The target is IgGFc-binding protein-like, from *Saccoglossus kowalevskii*; the sequence shown may be one domain of it.

Target sequence: MTFEVRQMYDVIIITMYVTEGSASGDPHMTTFDGRRFSWQGVCWYTFFKACTTHPEFEVTAKFEPRVDTEQFKTRTVSFNVTVGNQYAIVNRRNVVTGSIGNKHVDSTVIHIKEDEHLITLMFKSKDTTFTLEWTLSKHLLKTTISGTDYNGKLCGLLGNADGDKRNDFQTPDGIEVSDVTTFGESWKINEIM

Starting binder, a 63-residue minibinder: MRRHRSDPERERELLAAMEFIERRYAAYAAAGEAYQPPGILSQLAQIYADLREQLAAVRRRMQ

Folding the sequences together gives this model.
């Protein structure tokens, strides 16, 4: 069953408005531009952020070693989100949110829904919506971007979202590297859990 | 929309978050100026202060 006009519109809509990046399992990473890689990160890394001196938002993720495998493997177990002066800390199934600085905040900017098997976190910056879906049983953190305000303006483990997966291995200094471990470790935040 | 939490459960979650923030603060402080994003220590201290206020509120409810 094919409806060429409908299929064309569906392709156009997906290409223009919905972009996805994720960490799954041990961990299998997919950037916003579709670049796939695996590496065994430990502790905290920048998952993605707005790439400015004062980012409008930042998502960090924690990876923890598995104890049930012969080969050294790690998994996503926690993530933190900051949007302006509001934050969310998600540790396995636990969710803590709050605000920093002056407490005069008119509305919540980080929206969280907790279902039995899925935690969904959503925030908006400019006309772009970021949706993070967290499935602890799969160690899966998936980010969906709806909007284009940050195309080419993101950085971190999930790349820059400019449509070119070949340039996604950029360090915080903007230097493109080819080695997956060099790339991944350049985004490590700290050595302590 | 959010999962309902008892006050004792909330207290445990807040204490775990405070421990994480303390560890991150200590790591940046030990790493020195060259390894610190601008304002990171101040940001972490403000998050810690917010968590402490939430914890105090939870503990007051439990009395």
């Amino acid at each position: 069953m094919t409806f060429e006009v409908r299929q064309m519109y569906d392709v156009i809509i997906i290409t223009m408005y919905v972009t996805e990046g994720s960490a799954s399992g041990d961990p299998h990473m997919t950037t916003f531009d579709g670049r796939r890689f695996s590496w065994q990160g430990v502790c905290w890394y920048t998952f993605f952020k707005a790439c400015t001196t004062h980012p409008e938002f930042e998502v960090t993720a924690k990876f923890e070693p598995r104890v049930d495998t012969e080969q050294f493997k790690t998994r996503t177990v926690s993530f933190n989100v900051t949007v302006g002066n509001q934050y969310a800390i998600v540790n396995r199934r636990n969710v803590v949110t709050g605000s920093i600085g002056n407490k005069h905040v008119d509305s919540t900017v980080i929206h969280i829904k907790e279902d039995e098997h899925l935690i969904t976190l959503m925030f908006k910056s400019k006309d772009t919506t970021f949706t993070l879906e967290w499935t602890l049983s799969k160690h899966l953190l998936k980010t969906t971007i709806s909007g284009t305000d940050y195309n080419g303006k993101l950085c971190g483990l999930l790349g820059n979202a400019d449509g070119d997966k070949r340039n996604d291995f950029q360090t915080p200094d903007g230097i493109e590297v080819s080695d997956v471990t060099t790339f991944g470790e350049s985004w490590k935040i700290n050595e302590i859990m | 929309m959010r999962r309902h939490r008892s006050d004792p459960e909330r207290e445990r979650e807040l204490l775990a978050a405070m421990e994480f923030i303390e560890r991150r603060y200590a790591a940046y402080a030990a790493a020195g100026e060259a390894y610190q994003p601008p304002g990171i220590l101040s940001q972490l201290a403000q998050i810690y202060a917010d968590l402490r206020e939430q914890l105090a509120a939870v503990r007051r409810r439990m009395q």

Every structure and every ranking below comes from computation; no binding has been measured.

## Mutant 1: Leu14 to Phe, Arg23 to Asp

The starting design is the first incumbent. Both mutations lie on the binder's first helix. Leu14 sits against the target's Val96, while Arg23 only grazes the target's Ile192.

The double mutant is expected to enhance affinity, and it becomes the incumbent. Phe14 still rests on Val96, and Asp23 touches Ile192 as lightly as Arg23 did. Elsewhere, the binder's Pro38 gains contact with the target's Thr53, while Asp50 loses its packing against Ser99. The larger aromatic ring at 14 may cover Val96 better, but the pair was tested together, so neither mutation can claim the gain.

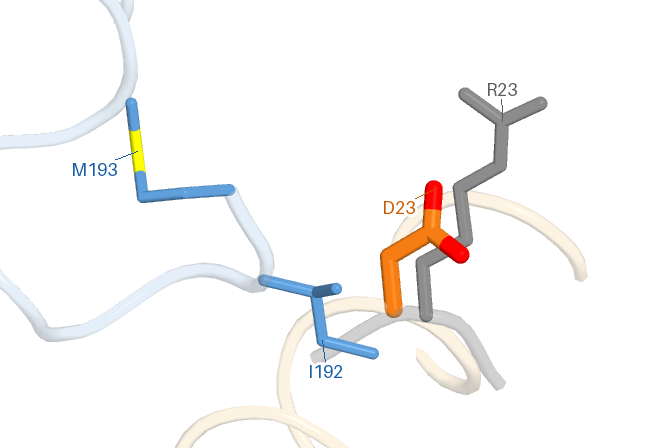
Arg23 to Asp near the target's Ile192 and Met193, with the old side chain in gray, the new one in orange and the target's residues in blue. Dashes in these pictures mark polar contacts in a single prediction; some don't hold up in repeat predictions, and the text doesn't count them.

## Mutant 2: Arg5 to Trp, Tyr28 to His, Leu51 to Glu

Arg5, in the binder's N-terminal loop, forms a salt bridge with the target's Glu114, and its side chain hydrogen-bonds to the backbone of Arg93. Tyr28, on helix 1, lies against Ile189; Leu51, on helix 2, lies against Tyr87.

The triple mutant ranks far worse, and the incumbent stays. The model finds no reliable placement for it, so there are no new contacts to read. Trp cannot replace the positive charge of Arg5, and Glu puts a charge where Leu51 met an aromatic ring. Either could contribute, but the test does not separate them.

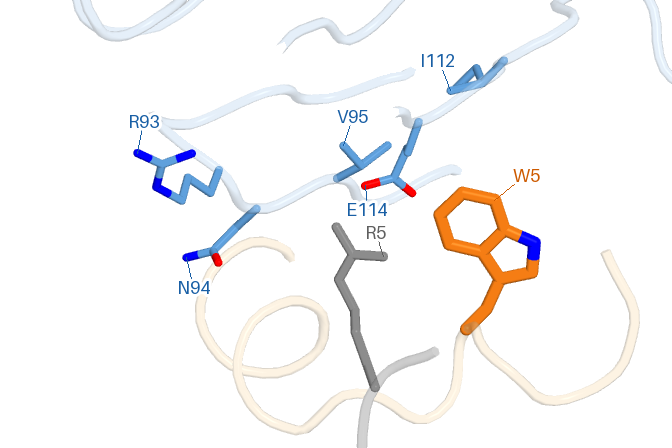
Arg5 to Trp, with the mutant laid onto the earlier design's pose, near the target's Arg93, Asn94, Val95, Ile112 and Glu114.

## Mutant 3: Asp23 to Arg

This single mutation on helix 1 restores the starting residue at position 23, now alongside Phe14. Asp23 makes only slight contact with the target's Ile192.

Predicted affinity is lower, and the incumbent keeps Asp23. Yet Arg23 reaches further than Asp: it lies along Ile192 and hydrogen-bonds to the backbone of Met193. Meanwhile, the binder's Ala27 loses its contact with Asn190, and Pro38 loses Thr53. Those losses may outweigh the local gain, though the contacts alone do not settle it.

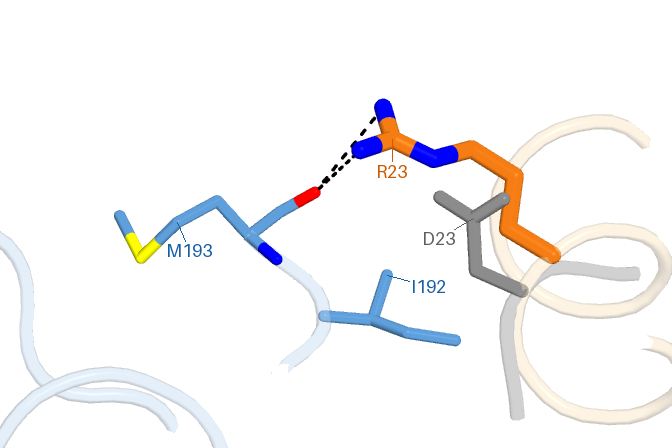
Asp23 to Arg beside the target's Ile192 and Met193.

## Mutant 4: Gln46 to Val, Leu51 to Met

Both residues are on helix 2. Gln46 covers the target's Ile100, and its side chain hydrogen-bonds to the backbone of Gly101. Leu51 rests against Tyr87.

The pair is expected to hurt badly, and it is set aside. Again the model gives no placement it can trust. Val is nonpolar and cannot form the hydrogen bond that Gln46 makes, which is a likely part of the cost. Met is closer in character to Leu, but its share remains unknown.

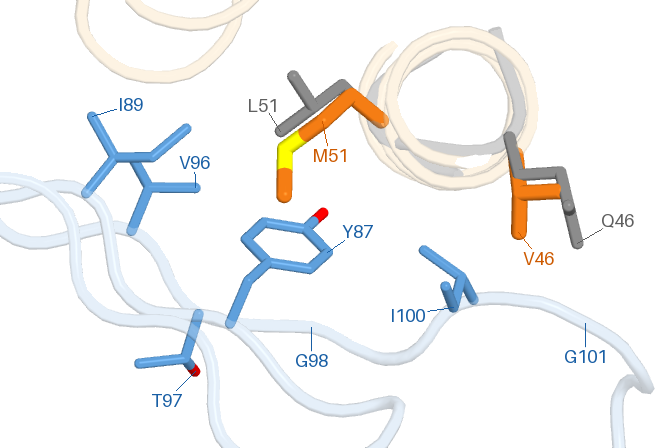
Gln46 to Val and Leu51 to Met, laid onto the earlier design's pose, near the target's Tyr87, Ile89, Val96, Thr97, Gly98, Ile100 and Gly101.

## Mutant 5: Phe14 to Leu, Phe20 to Met, Ala45 to Ser

Phe14 and Phe20 are on helix 1, where they lie against the target's Val96 and against Trp44 and Asn91, respectively. Ala45, on helix 2, has no steady contact with the target.

The triple mutant is superior by the score and becomes the incumbent. Met20 keeps Trp44 and Asn91 and adds Ile89, whereas Leu14 now only skims Val96, and Ser45 remains out of contact. The binder's Arg2 also loses a hydrogen bond to the backbone of Val95. Met's flexible, nonpolar chain may suit the Trp44–Ile89 surface, but the three mutations share the credit.

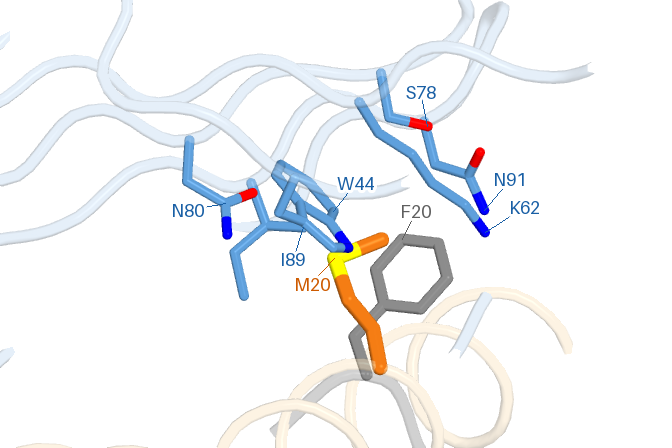
Phe20 to Met near the target's Trp44, Lys62, Ser78, Asn80, Ile89 and Asn91.

## Mutant 6: Arg2 to Pro, Arg10 to Lys

Arg2, in the N-terminal loop, packs against the target's Ile112 and Glu114 and forms a salt bridge with Glu114. Arg10, on helix 1, uses its side chain to hydrogen-bond to the backbone of Val95.

Predicted affinity is much lower, and the incumbent stands. Pro2 keeps only a faint touch on Glu114, and Lys10 has no steady contact. The neighboring Met1 and Arg3 also lose their contacts with Glu114. Pro carries no charge to pair with Glu114, which probably matters, though Lys10 may add to the damage.

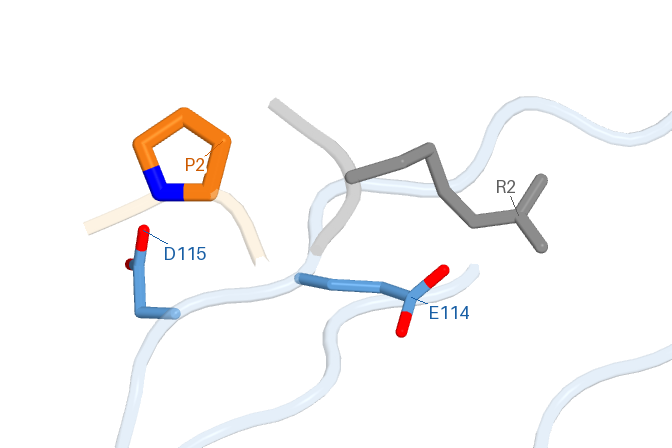
Arg2 to Pro, with the old binder laid onto the new pose, near the target's Glu114 and Asp115.

## Mutant 7: Asp23 to Arg

The mutation from the third mutant returns, this time on an incumbent carrying Leu14, Met20 and Ser45. In this setting Asp23 makes no steady contact with the target.

It now ranks better, and Arg23 is carried forward. The new side chain lies against Ile192, probably because its longer chain can reach a nonpolar residue that Asp cannot. The same change ranked worse beside Phe14, Phe20 and Ala45, so its value seems to depend on its surroundings.

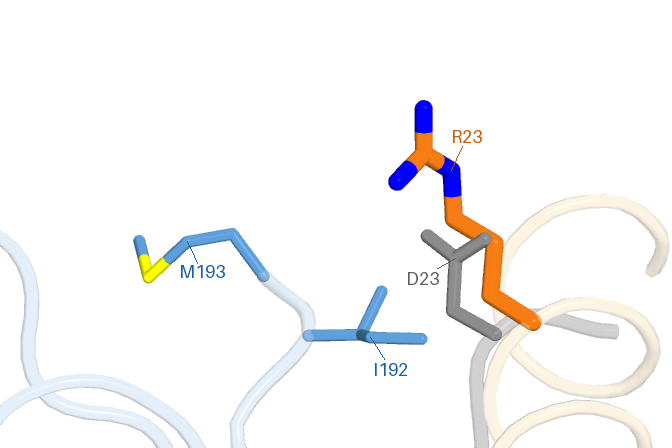
Asp23 to Arg beside the target's Ile192 and Met193, in the later incumbent.

## Mutant 8: Leu14 to Tyr, Ile21 to Val, Ala27 to Gln

All three mutations fall on helix 1. Leu14 covers the target's Val96, Ile21 covers Ile89, and Ala27 sits against Asn190.

The mutant is far inferior by the score, and the incumbent is unchanged. Tyr14 still meets Val96, but Val21 and Gln27 keep only light contact with their partners. The whole pose shifts, and hydrogen bonds from Arg5, Arg10 and Gln54 disappear. Bulkier side chains at 14 and 27 may push the helix away, an inference that the combined test cannot confirm.

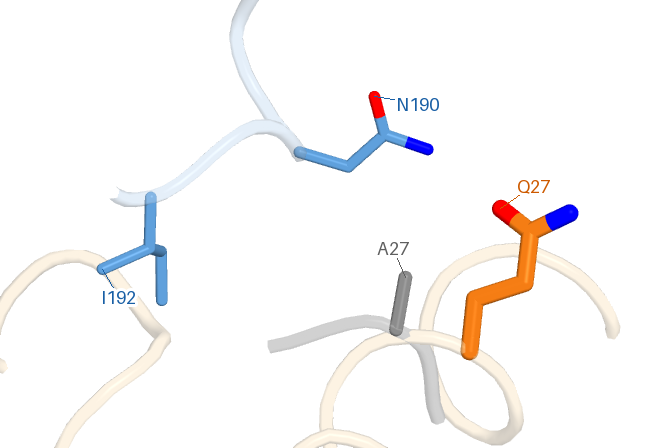
Ala27 to Gln near the target's Asn190 and Ile192.

## Mutant 9: Ala56 to Glu

Ala56 is on helix 2 and has no steady contact with the target.

This mutant ranks level with the incumbent, which is retained. Glu56 makes no steady contact either. The likely reason is simple: even a new charge matters little where the side chain does not meet the target.

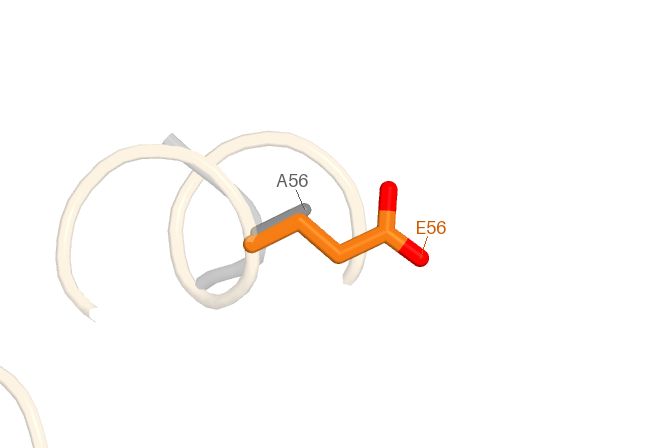
Ala56 to Glu on the binder, with no target residue close enough to be drawn.

## Mutant 10: Arg3 to Glu

Arg3, in the N-terminal loop, packs against the target's Glu114, and its backbone hydrogen-bonds to that residue. Its positive charge also lies near the like charge of Arg93.

The mutation is expected to reduce affinity severely, and Arg3 stays. Glu3 has no steady contact with the target, Met1 loses its backbone hydrogen bond to Glu114, and Arg2 loses Ile112. Repulsion between two acids, Glu3 and Glu114, is the probable cause, and it evidently outweighs any relief near Arg93.

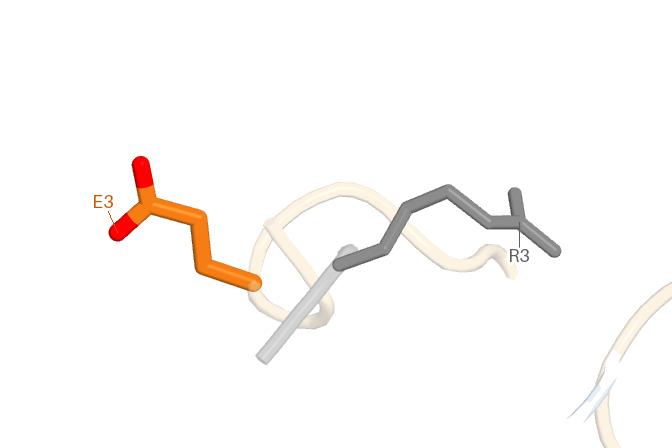
Arg3 to Glu, with the old binder laid onto the new pose and no target residue close enough to be drawn.

## Mutant 11: Arg3 to Phe, Arg10 to Met, Ile47 to Val

Arg3 has the Glu114 contacts just described, and Arg10 hydrogen-bonds to the backbone of Val95. On helix 2, Ile47 lies against the target's Tyr87 and Ile100.

Affinity is predicted to fall sharply, and the incumbent holds. Phe3 only brushes Glu114 and Met10 has no steady contact, while Val47 keeps both partners. Arg5 exchanges its hydrogen bond to the Arg93 backbone for one to Val95. Losing two positive, polar side chains is a plausible cause, shared between positions 3 and 10.

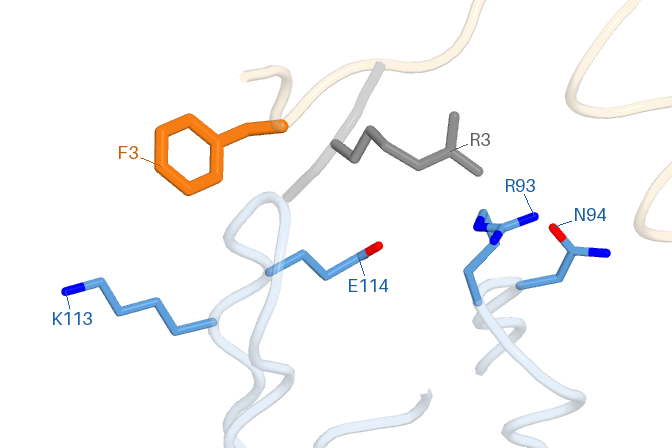
Arg3 to Phe near the target's Arg93, Asn94, Lys113 and Glu114.

## Mutant 12: Arg23 to His, Gln43 to Ser

Arg23, on helix 1, rests on the target's Ile192. Gln43, on helix 2, makes slight contact with Ile100.

The pair ranks worse and is not kept. His23 gives up Ile192 for a faint touch on Met193, while Ser43 contacts Ile100 as lightly as Gln did. The shorter reach of His may explain the drop, though a contribution from Ser43 cannot be excluded.

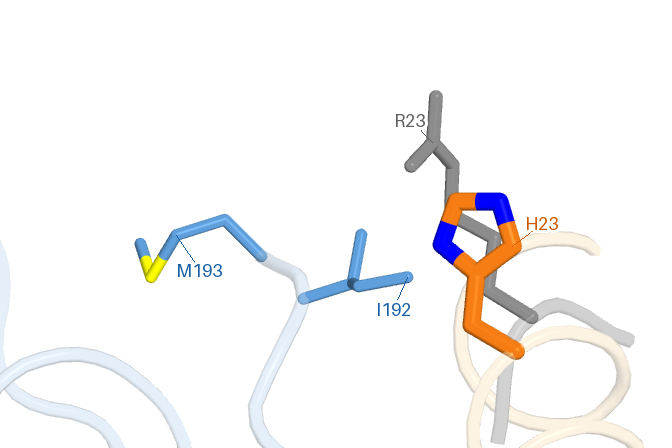
Arg23 to His near the target's Ile192 and Met193.

## Mutant 13: Arg5 to Leu, Leu14 to Ile, Asp50 to His

Arg5 bonds to Glu114 and the Arg93 backbone, and Leu14 covers Val96. Asp50, on helix 2, forms a salt bridge with the target's Lys103, hydrogen-bonds to Tyr87 and to the backbone of Ser99, and packs against both of the latter.

The triple mutant is expected to hurt greatly, leaving the incumbent in place. The binder adopts a different pose, and none of the three new residues holds a steady contact. Removing the charges that pair with Glu114 and Lys103 is a likely reason, but the mutations cannot be ranked against one another.

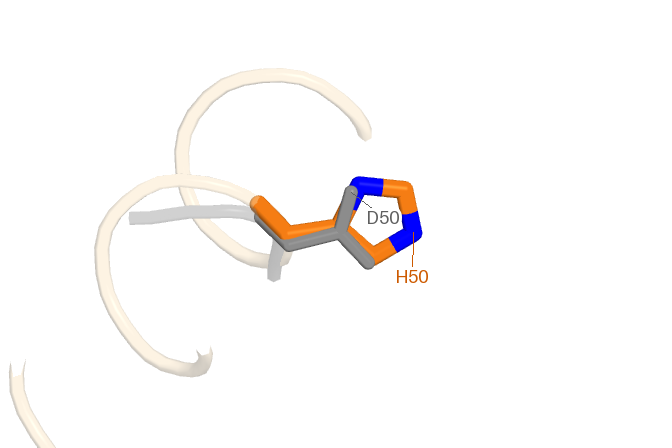
Asp50 to His, with the old binder laid onto the new pose and no target residue close enough to be drawn.

## Mutant 14: Arg5 to Lys

This mutation tests position 5 alone. Arg5 holds Glu114 by a salt bridge and the backbone of Arg93 by a hydrogen bond.

Predicted affinity is lower, and Arg5 remains. Lys5 only skims Arg93, Asn94, Val95 and Glu114, and Arg3 loses its contacts with Glu114. Since Lys is also positive, charge alone seems insufficient; the larger polar group of Arg probably helps it hold two partners.

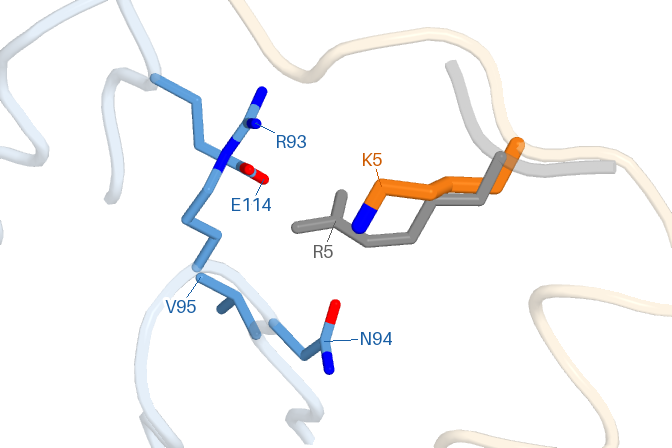
Arg5 to Lys near the target's Arg93, Asn94, Val95 and Glu114.

## Mutant 15: Ala30 to Glu, Ala57 to Glu

Ala30, on helix 1, and Ala57, on helix 2, both lack steady contact with the target.

The double mutant is inferior by the score, so the incumbent stays. Glu30 grazes Ile192, Glu57 touches nothing steadily, and Leu14 loses its packing on Val96. A charged group gains little from nonpolar Ile192, but the contacts do not show why Leu14 is affected.

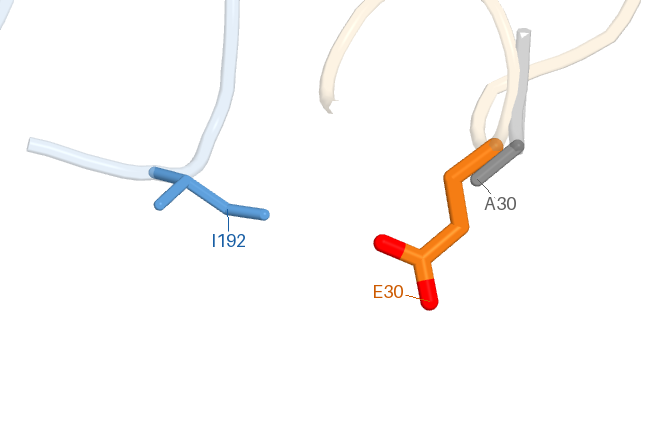
Ala30 to Glu near the target's Ile192.

## The final design

The best design is the seventh mutant. It differs from the start only by Phe20 to Met and Ala45 to Ser, since positions 14 and 23 have returned to Leu and Arg. Its predicted affinity is far higher than the starting design's.

Final binder sequence: MRRHRSDPERERELLAAMEMIERRYAAYAAAGEAYQPPGILSQLSQIYADLREQLAAVRRRMQ

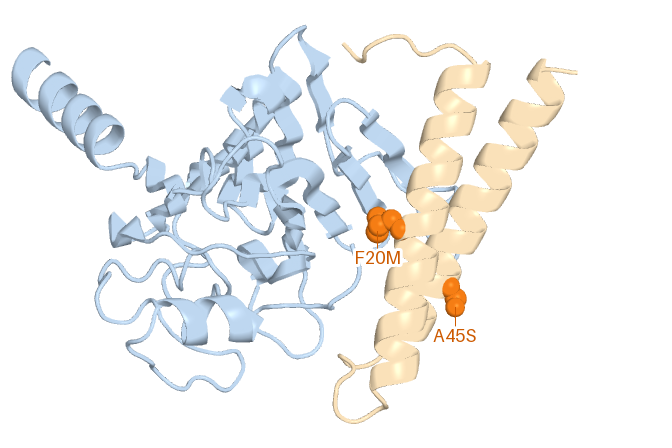
The whole final complex, with the target in pale blue, the binder in pale orange and the side chains that differ from the start as orange spheres.

## What this target wants from a binder

The predictions favor a positively charged N-terminal loop against the target's Glu114. Arg5 has the clearest support, since even Lys ranks worse alone. Arg3 should not become acidic; Phe there also fails, but only in company. Arg2 and Arg10 look valuable from their contacts, though their replacements were never tested singly.

Along helix 1, nonpolar side chains suit Val96, Ile89 and Trp44. Leu and Phe at 14 both appear in improved designs, and Met20 belongs to the best one. Arg23 is favored in the final setting, but not in every setting.

On helix 2, the contacts favor Asp50 facing Lys103, Tyr87 and Ser99, Gln46 at Ile100 and Gly101, and a nonpolar residue at 51 against Tyr87. Their replacements fail only in combinations, so the individual costs remain open. Position 56, away from the target, tolerates Glu, but that freedom should not be assumed at 30 and 57.